Target, a DUF2867 domain-containing protein from Alphaproteobacteria: MRPMLVEVAPDVRHLLHDADFADAFAFVVDDPTLDAITAAERAIANPPSWVSSLMALRDLIVTPLGLRTRFDPALTQTVRVGAFPVLSKSPERVVLGFDDKHLDFRVAIDVAAVDEQRRRATVTTLVRTHNWLGRTYLTLIMPFHQRVVPGMMMQIERKVA

Starting design, a 79-residue minibinder: SDEMEKLYEYYAEEHKKEGLPALLKFVNVLFKVAEEEGDAELAYKYAKKMYERAAKIGDPAAMLMFEAALKYLEKLMAQ

This is the structural model for those sequences.
């Protein structure tokens, strides 16, 4: 099953007040033991190779202004999933994200039971821009974002030999 | 095709005037060709051509944009 665009849940939207951008993708996985922690590790810890190119582009755009990259050691020294700081973590929901001078973002990974055998994974992205550089970056990555999130979500589904 | 070559040349010239936003428009064209017209190989050819142009003129942001596009199109061609 492929991830599909869905409406952003109201409770998830509160993770970032006044977000300029919000979307969500969801799909159903045949894995009765899947939780949000495992889903986050599978989706984000090993991003597709083309995601790294987009992150390097972000760093290039924001670096000339002496601004923080996607990681601040003071913010990320405790817990991470792949390259992203963990803001909160439970079997039902993992929230990743950070704030910087150009934009704030949140990614919520929610896992809920559909029935005894299947789980629904939902990935919600929220972005709040602070200036024209943040808005420019968001605009530039939008075609890629619409493909990145479903591609990373496909990694949540595990084939059993 | 002749149409894709003309679009490539058009957006290469627009890049000189408008910068990365012009190249983003070309990425959208390439993704349409791959996803809606089913010709990911044609899209890949022209993404590679623009990547090589970006390397030749020394535009690292354009190189990274088309590197991402090439890697995505490779995934589509493998499906």
């Amino acid at each position: 099953m492929r991830p599909m665009l869905v409406e952003v849940a109201p409770d998830v939207r509160h993770l970032l007040h006044d977000a300029d951008f919000a979307d969500a993708f969801a799909f159903v996985v045949d894995d009765p033991t899947l939780d949000a922690i495992t889903a986050a590790e599978r989706a984000i810890a090993n991003p597709p190779s083309w995601v790294s190119s987009l992150m390097a582009l972000r760093d290039l755009i924001v670096t000339p202004l002496g601004l923080r990259t996607r990681f601040d050691p003071a913010l990320t020294q405790t817990v991470r999933v792949g390259a992203f700081p963990v803001l909160s973590k439970s079997p039902e929901r993992v929230v990743l994200g950070f704030d910087d001078k150009h934009l704030d973002f949140r990614v919520a990974i929610d896992v809920a039971a559909v029935d005894e055998q299947r789980r629904r994974a939902t990935v919600t992205t929220l972005v709040r821009t602070h200036n024209w550089l943040g808005r420019t970056y968001l605009t530039l990555i939008m075609p890629f974002h619409q493909r990145v999130v479903p591609g990373m979500m496909m990694q949540i589904e595990r084939k059993v030999a | 095709s002749d149409e894709m070559e003309k679009l490539y040349e058009y957006y290469a010239e627009e890049h000189k005037k408008e910068g990365l936003p012009a190249l983003l428009k070309f990425v959208n064209v390439l993704f349409k060709v791959a996803e809606e017209e089913g010709d990911a190989e044609l899209a890949y050819k022209y993404a590679k051509k623009m990547y090589e142009r970006a390397a030749k003129i020394g535009d690292p942001a354009a190189m990274l944009m088309f590197e991402a596009a090439l890697k995505y199109l490779e995934k589509l061609m493998a499906q």

The site was a largely helical, hydrophobic surface formed by two stretches of the target, one carrying Trp50, Ser53, Leu54, Ala56, Leu57 and Leu60, the other Leu140, Pro143, Phe144 and Arg147. Binder helix 2 lay along the second stretch, where its Glu35 formed a salt bridge with target Arg147, and binder helix 4 reached across both. All structures and binding outcomes here were computed, and none was tested by experiment. Each mutant was made from the best design so far, the incumbent, and compared with it.

M65I replaced a helix 4 methionine that rested against target Phe144. With M65I, the binder was predicted to grip the target about as well as before, and the starting design remained the incumbent. The isoleucine also met Phe144, which suggested that a shorter, branched hydrophobic side chain could do the same job.

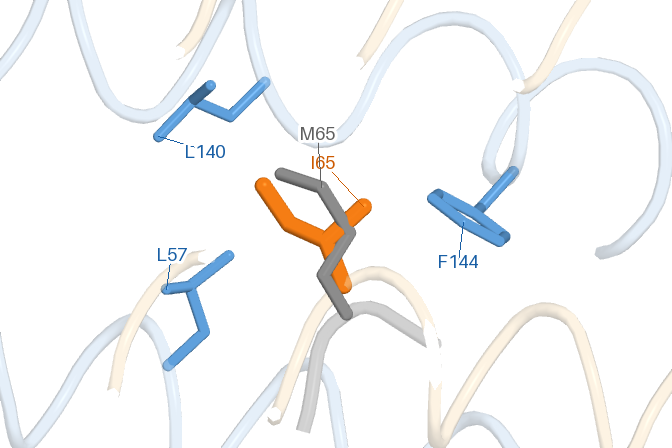
M65I beside target Leu57, Leu140 and Phe144, with the old side chain in gray, the new one in orange and target residues in blue. These views use one predicted model apiece and draw its polar contacts as dashes; some don't hold up in repeat predictions, and the text doesn't count them.

L24W changed a helix 2 leucine that touched target Leu140 and Pro143. This replacement was predicted to disfavor binding and was dropped. The mutant could not be placed reliably on the target, so its contacts were unknown. The indole may have been too bulky for a spot where the binder and target helices ran close together.

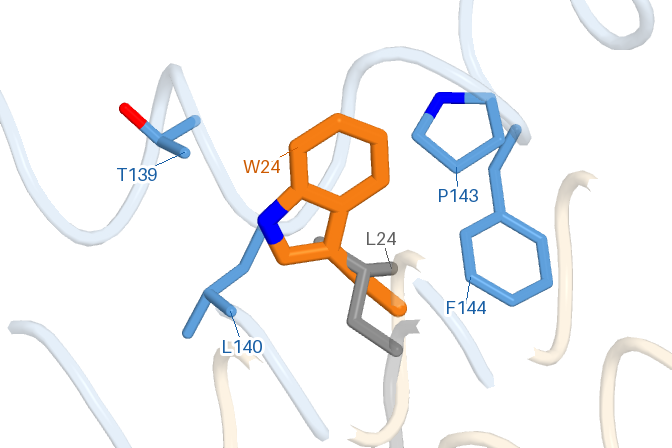
L24W with target Thr139, Leu140, Pro143 and Phe144.

A61W/K71W altered helix 4, where binder Ala61 grazed target Leu57 and Leu60, and binder Lys71 lay against target Trp50 and hydrogen-bonded to Ser53. The pair was computed to reduce affinity and was not kept. No dependable bound arrangement emerged. Either tryptophan could have crowded the interface, but their effects could not be separated.

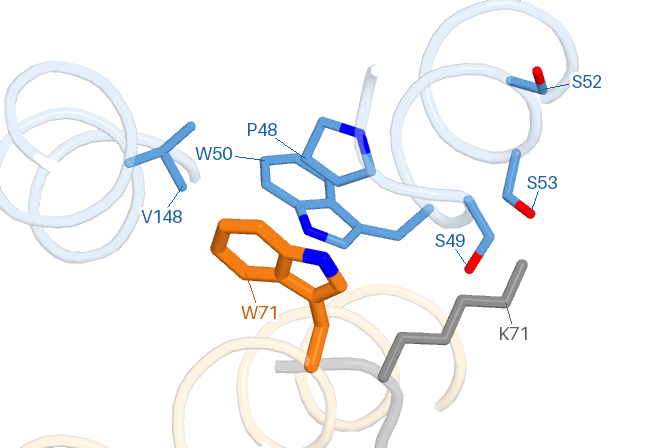
K71W among target Pro48, Ser49, Trp50, Ser52, Ser53 and Val148.

L24A shortened the binder leucine that contacted target Leu140 and Pro143. Relative to the incumbent, it strengthened the predicted association, and this mutant became the new incumbent. The alanine retained only the Leu140 contact, but binder Phe31 now reached target Pro143 and binder Met65 reached target Leu140. A small side chain probably let the neighboring residues settle closer to the target, a reading that also fit the poorer result with tryptophan here.

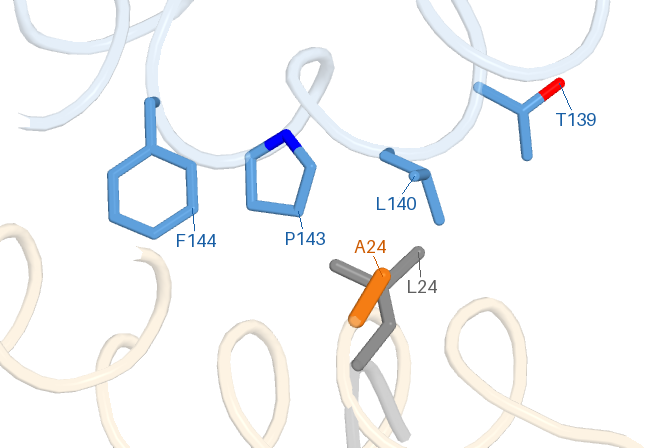
L24A with target Thr139, Leu140, Pro143 and Phe144.

F31Q/A68M/K71L involved both contacting helices. Binder Phe31 had covered target Pro143, Phe144 and Arg147, binder Ala68 had met target Leu54 and Phe144, and binder Lys71 had engaged target Trp50 and Ser53. The prediction, in short, was far worse binding, and the incumbent stayed. The modelled complex was too uncertain to read contacts from. Loss of the aromatic ring, extra bulk at position 68 and loss of the lysine's hydrogen bond were all plausible causes.

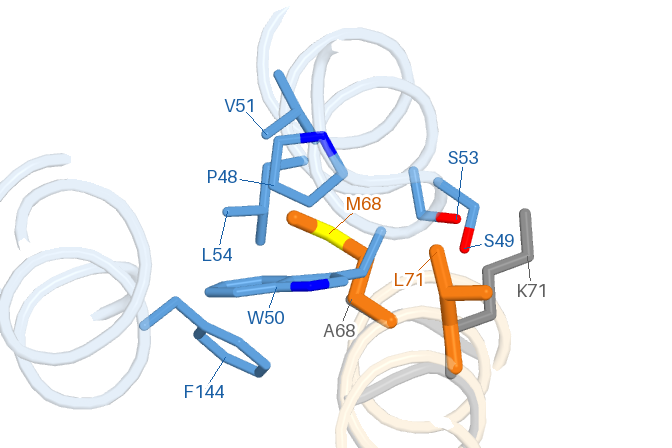
A68M/K71L overlaid on the earlier design's pose, near target Trp50, Ser53, Leu54 and Phe144.

V27I/K71G/Q79Y replaced binder Val27, which touched target Phe144, binder Lys71, which contacted target Trp50 and Ser53, and the binder's terminal Gln79, which had no lasting contact. With these replacements, modelled binding appeared enhanced, and all three passed into the new incumbent. Binder Ile27 spanned target Pro143 and Phe144, the glycine only brushed target Trp50, and the tyrosine found no stable partner. Binder Met65 shifted from target Phe144 to Leu57. Isoleucine's extra carbon may have filled a hydrophobic gap, although no replacement was isolated. The lysine's hydrogen bond was evidently dispensable in this combination.

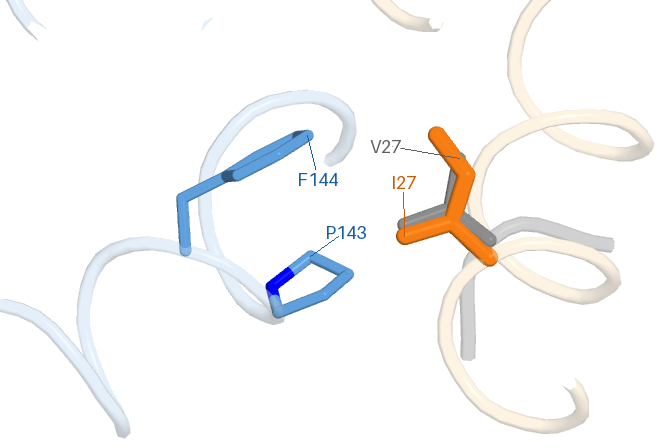
V27I beside target Pro143 and Phe144.

L64M/A68I changed binder Leu64, which lay across target Ala56, Leu57 and Leu60, and binder Ala68, which faced target Leu54 and Phe144. With this pair, the binder was predicted to grip far worse, and neither replacement was retained. The methionine kept the leucine's partners, while the isoleucine added target Trp50, Ser53 and Leu57. However, binder Pro60 lost target Leu60, and binder Glu67 lost both its packing and its hydrogen bond with target Ser53. The larger residue at 68 probably propped helix 4 away from the surface, gaining local contacts at its neighbors' expense.

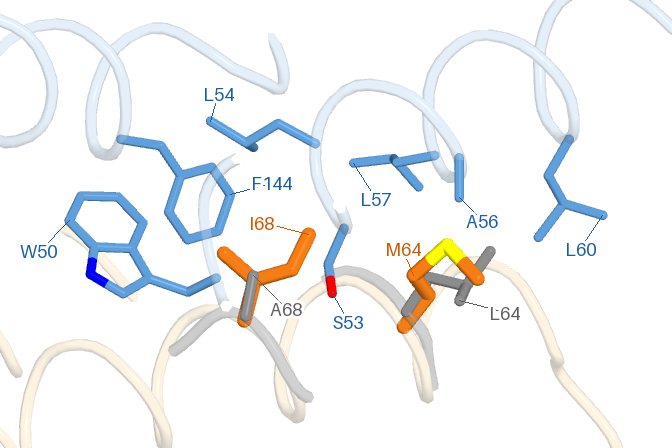
L64M/A68I with target Trp50, Ser53, Leu54, Ala56, Leu57, Leu60 and Phe144.

K75E/Y79Q reversed the charge of binder Lys75, which only skimmed target Trp50, and returned binder Tyr79, which had no regular partner, to glutamine. Together they were predicted to favor binding, and the mutant became the incumbent. Binder Glu75 lay against target Trp50 and hydrogen-bonded to it, and binder Asn28 gained a hydrogen bond to target Arg147. A carboxylate can accept a hydrogen bond from an indole NH, and position 79 still made no persistent contact, so the glutamate was the likelier contributor, though it was not tested alone.

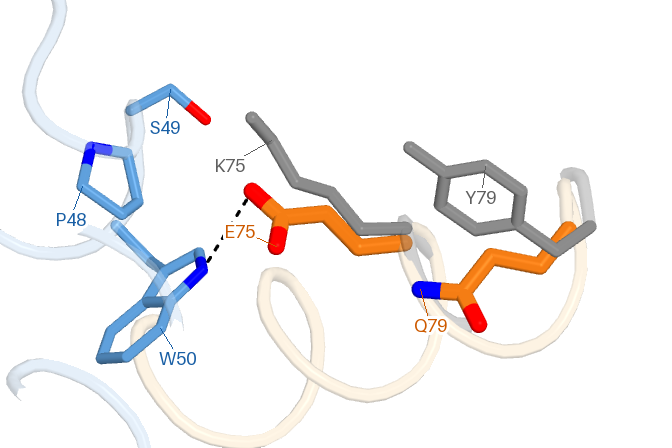
K75E/Y79Q shown with target Pro48, Ser49 and Trp50.

I27K replaced the helix 2 isoleucine that covered target Pro143 and Phe144. It was computed to reduce affinity sharply and was discarded. The lysine held only Phe144. Binder Met65 regained that same ring, but binder Leu20 and Ala24 both left target Leu140, and binder Asn28 lost its bond to target Arg147. A charge is costly to bury against a nonpolar patch, and accommodating it seemed to loosen much of helix 2.

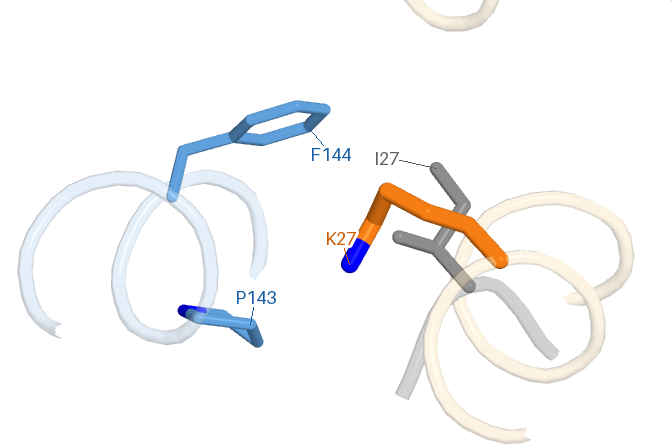
I27K beside target Pro143 and Phe144.

L20E/M65A changed binder Leu20, which leaned on target Leu140, and binder Met65, which bridged target Leu57 and Leu140. The pair weakened the modelled association, leaving the incumbent in place. The glutamate touched target Thr136 and Leu140, while the alanine scarcely reached target Leu57 and Phe144. Binder Pro21 and Ala24 slid from target Leu140 to Thr139, binder Leu64 picked up target Leu60, and binder Ala68 lost target Trp50. Both replacements thinned the hydrophobic cover around Leu140, so either might have been responsible.

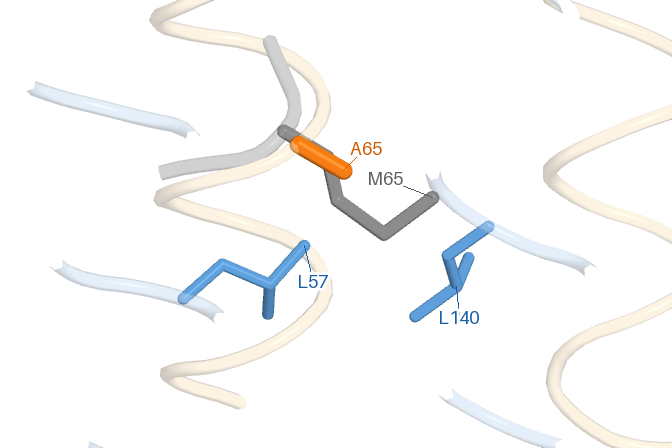
M65A with target Leu57 and Leu140.

P21E/M63K/M65F replaced binder Pro21, which met target Leu140, binder Met63, which had no consistent contact, and binder Met65, which touched target Leu57 and Leu140. In brief, worse binding was expected, and the set was dropped. The glutamate moved to target Thr139, the lysine remained unengaged, and the phenylalanine added target Phe144 to the methionine's partners. Binder Asn28 lost its bond to target Arg147, and binder Ala68 parted from target Trp50. A charge near Leu140 or a rigid ring at binder position 65 may have nudged the helices out of register.

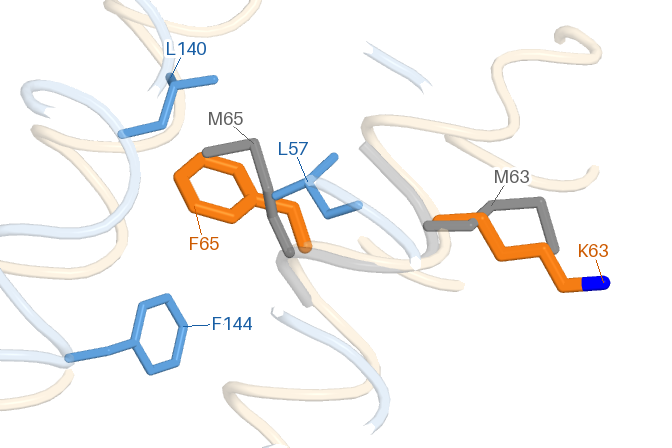
M63K/M65F shown with target Leu57, Leu140 and Phe144.

P60N/E67P/A68V fell within helix 4, where the proline touched target Leu60, the glutamate hydrogen-bonded to target Ser53, and the alanine sat among target Trp50, Leu54 and Phe144. In this mutant, predicted binding appeared greatly diminished, and the incumbent stood. No trustworthy placement was obtained. Proline within a helix breaks backbone hydrogen bonding and here also removed the partner of Ser53, while valine added bulk at 68, so several causes were possible.

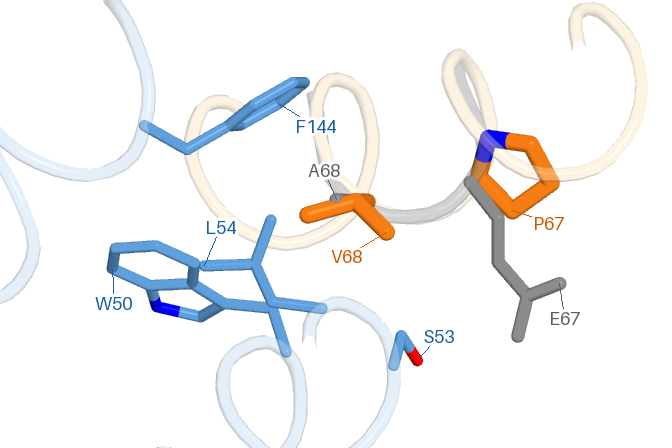
E67P/A68V with target Trp50, Ser53, Leu54 and Phe144.

Y8F/M65L changed binder Tyr8, a helix 1 residue without a stable target contact, and binder Met65, which lay against target Leu57 and Leu140. With these, the binder's predicted grip was about the same, so they were not carried forward. The phenylalanine stayed out of the interface, and the leucine reached target Leu57, Leu140 and Phe144. As with isoleucine earlier, a medium-sized aliphatic side chain seemed sufficient at 65.

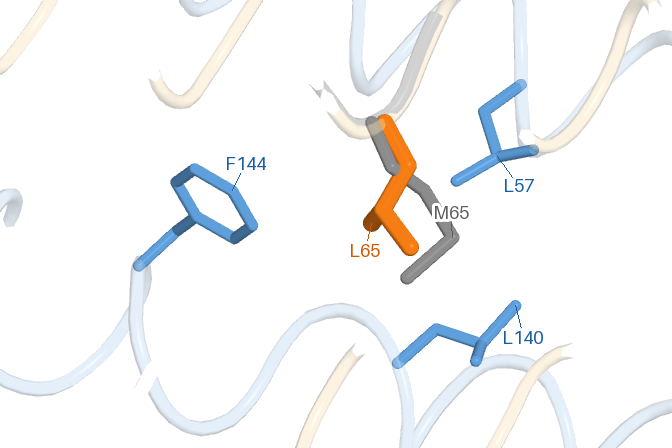
M65L beside target Leu57, Leu140 and Phe144.

P60A/Y72D replaced binder Pro60, next to target Leu60, and binder Tyr72, which rested against target Trp50 and Arg147. The pair was predicted to disfavor binding strongly and was set aside. Its position on the target remained unresolved. Aspartate was probably too short and polar to link the two stretches of the site as the tyrosine ring had, though losing the proline may also have mattered.

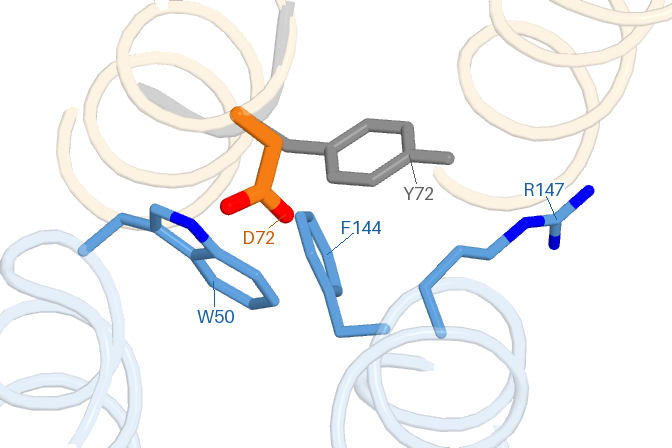
Y72D overlaid on the earlier design's pose, with target Trp50, Phe144 and Arg147.

L20F changed the helix 2 leucine that contacted target Leu140. The computed effect was a large reduction in affinity, and the leucine was kept. The phenylalanine still touched Leu140, but binder Pro21 no longer did, and the bond from binder Asn28 to target Arg147 disappeared. The larger ring may have tilted helix 2, although these modest changes did not fully explain the size of the drop.

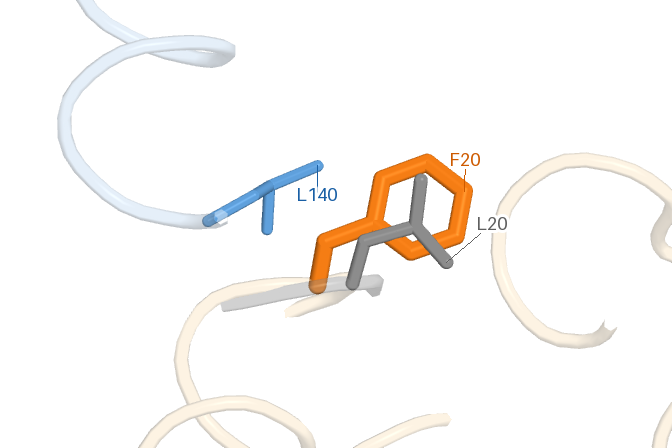
L20F beside target Leu140.

A68L replaced the binder alanine lying among target Trp50, Leu54 and Phe144. Relative to the incumbent, it greatly weakened the predicted association and was not adopted. The leucine kept those partners and added target Ser53, but packing was lost between binder Glu67 and target Ser53, binder Ala69 and target Phe144, and binder Glu75 and target Trp50. This single replacement supported the inference that bulk at 68 wedged the surfaces apart, consistent with the mutants carrying methionine, isoleucine or valine there.

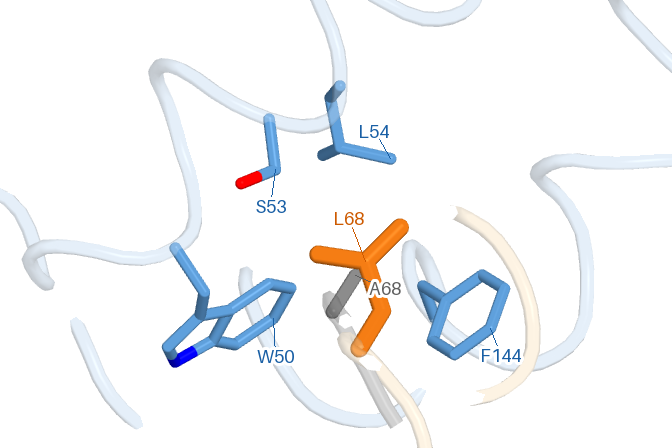
A68L with target Trp50, Ser53, Leu54 and Phe144.

The best design overall carried L24A/V27I/K71G/K75E. Its interface was modelled with confidence, and it was predicted to bind far better than the starting design.

Final sequence: SDEMEKLYEYYAEEHKKEGLPALAKFINVLFKVAEEEGDAELAYKYAKKMYERAAKIGDPAAMLMFEAALGYLEELMAQ

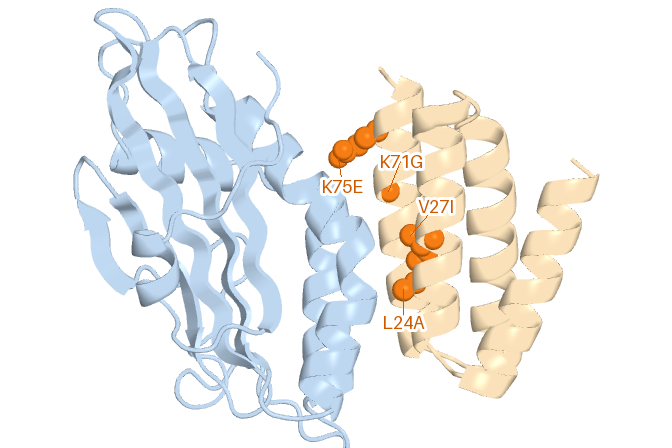
The whole final complex, with the target in pale blue, the binder in pale orange and side chains that differ from the start as orange spheres.

Overall, the predictions favored a close hydrophobic fit with polar contacts around it. On binder helix 2, that meant leucine at 20, proline at 21 and a small alanine at 24 around target Leu140, a branched aliphatic residue at 27 and phenylalanine at 31 over target Pro143 and Phe144, and binder Asn28 and Glu35 as partners for target Arg147. On helix 4, they favored alanine at 68 and accepted methionine, leucine or isoleucine at 65. The best design also held binder Pro60 and Leu64 against target Leu60 and Leu57, binder Tyr72 across target Trp50 and Arg147, glycine at 71, and glutamates at 67 and 75 bonded to target Ser53 and Trp50, although none of these positions was varied alone. The predictions argued most directly against added bulk at binder positions 20, 24 and 68 and a positive charge at 27, and against any side chain that won contacts for itself by lifting its neighbors off the target.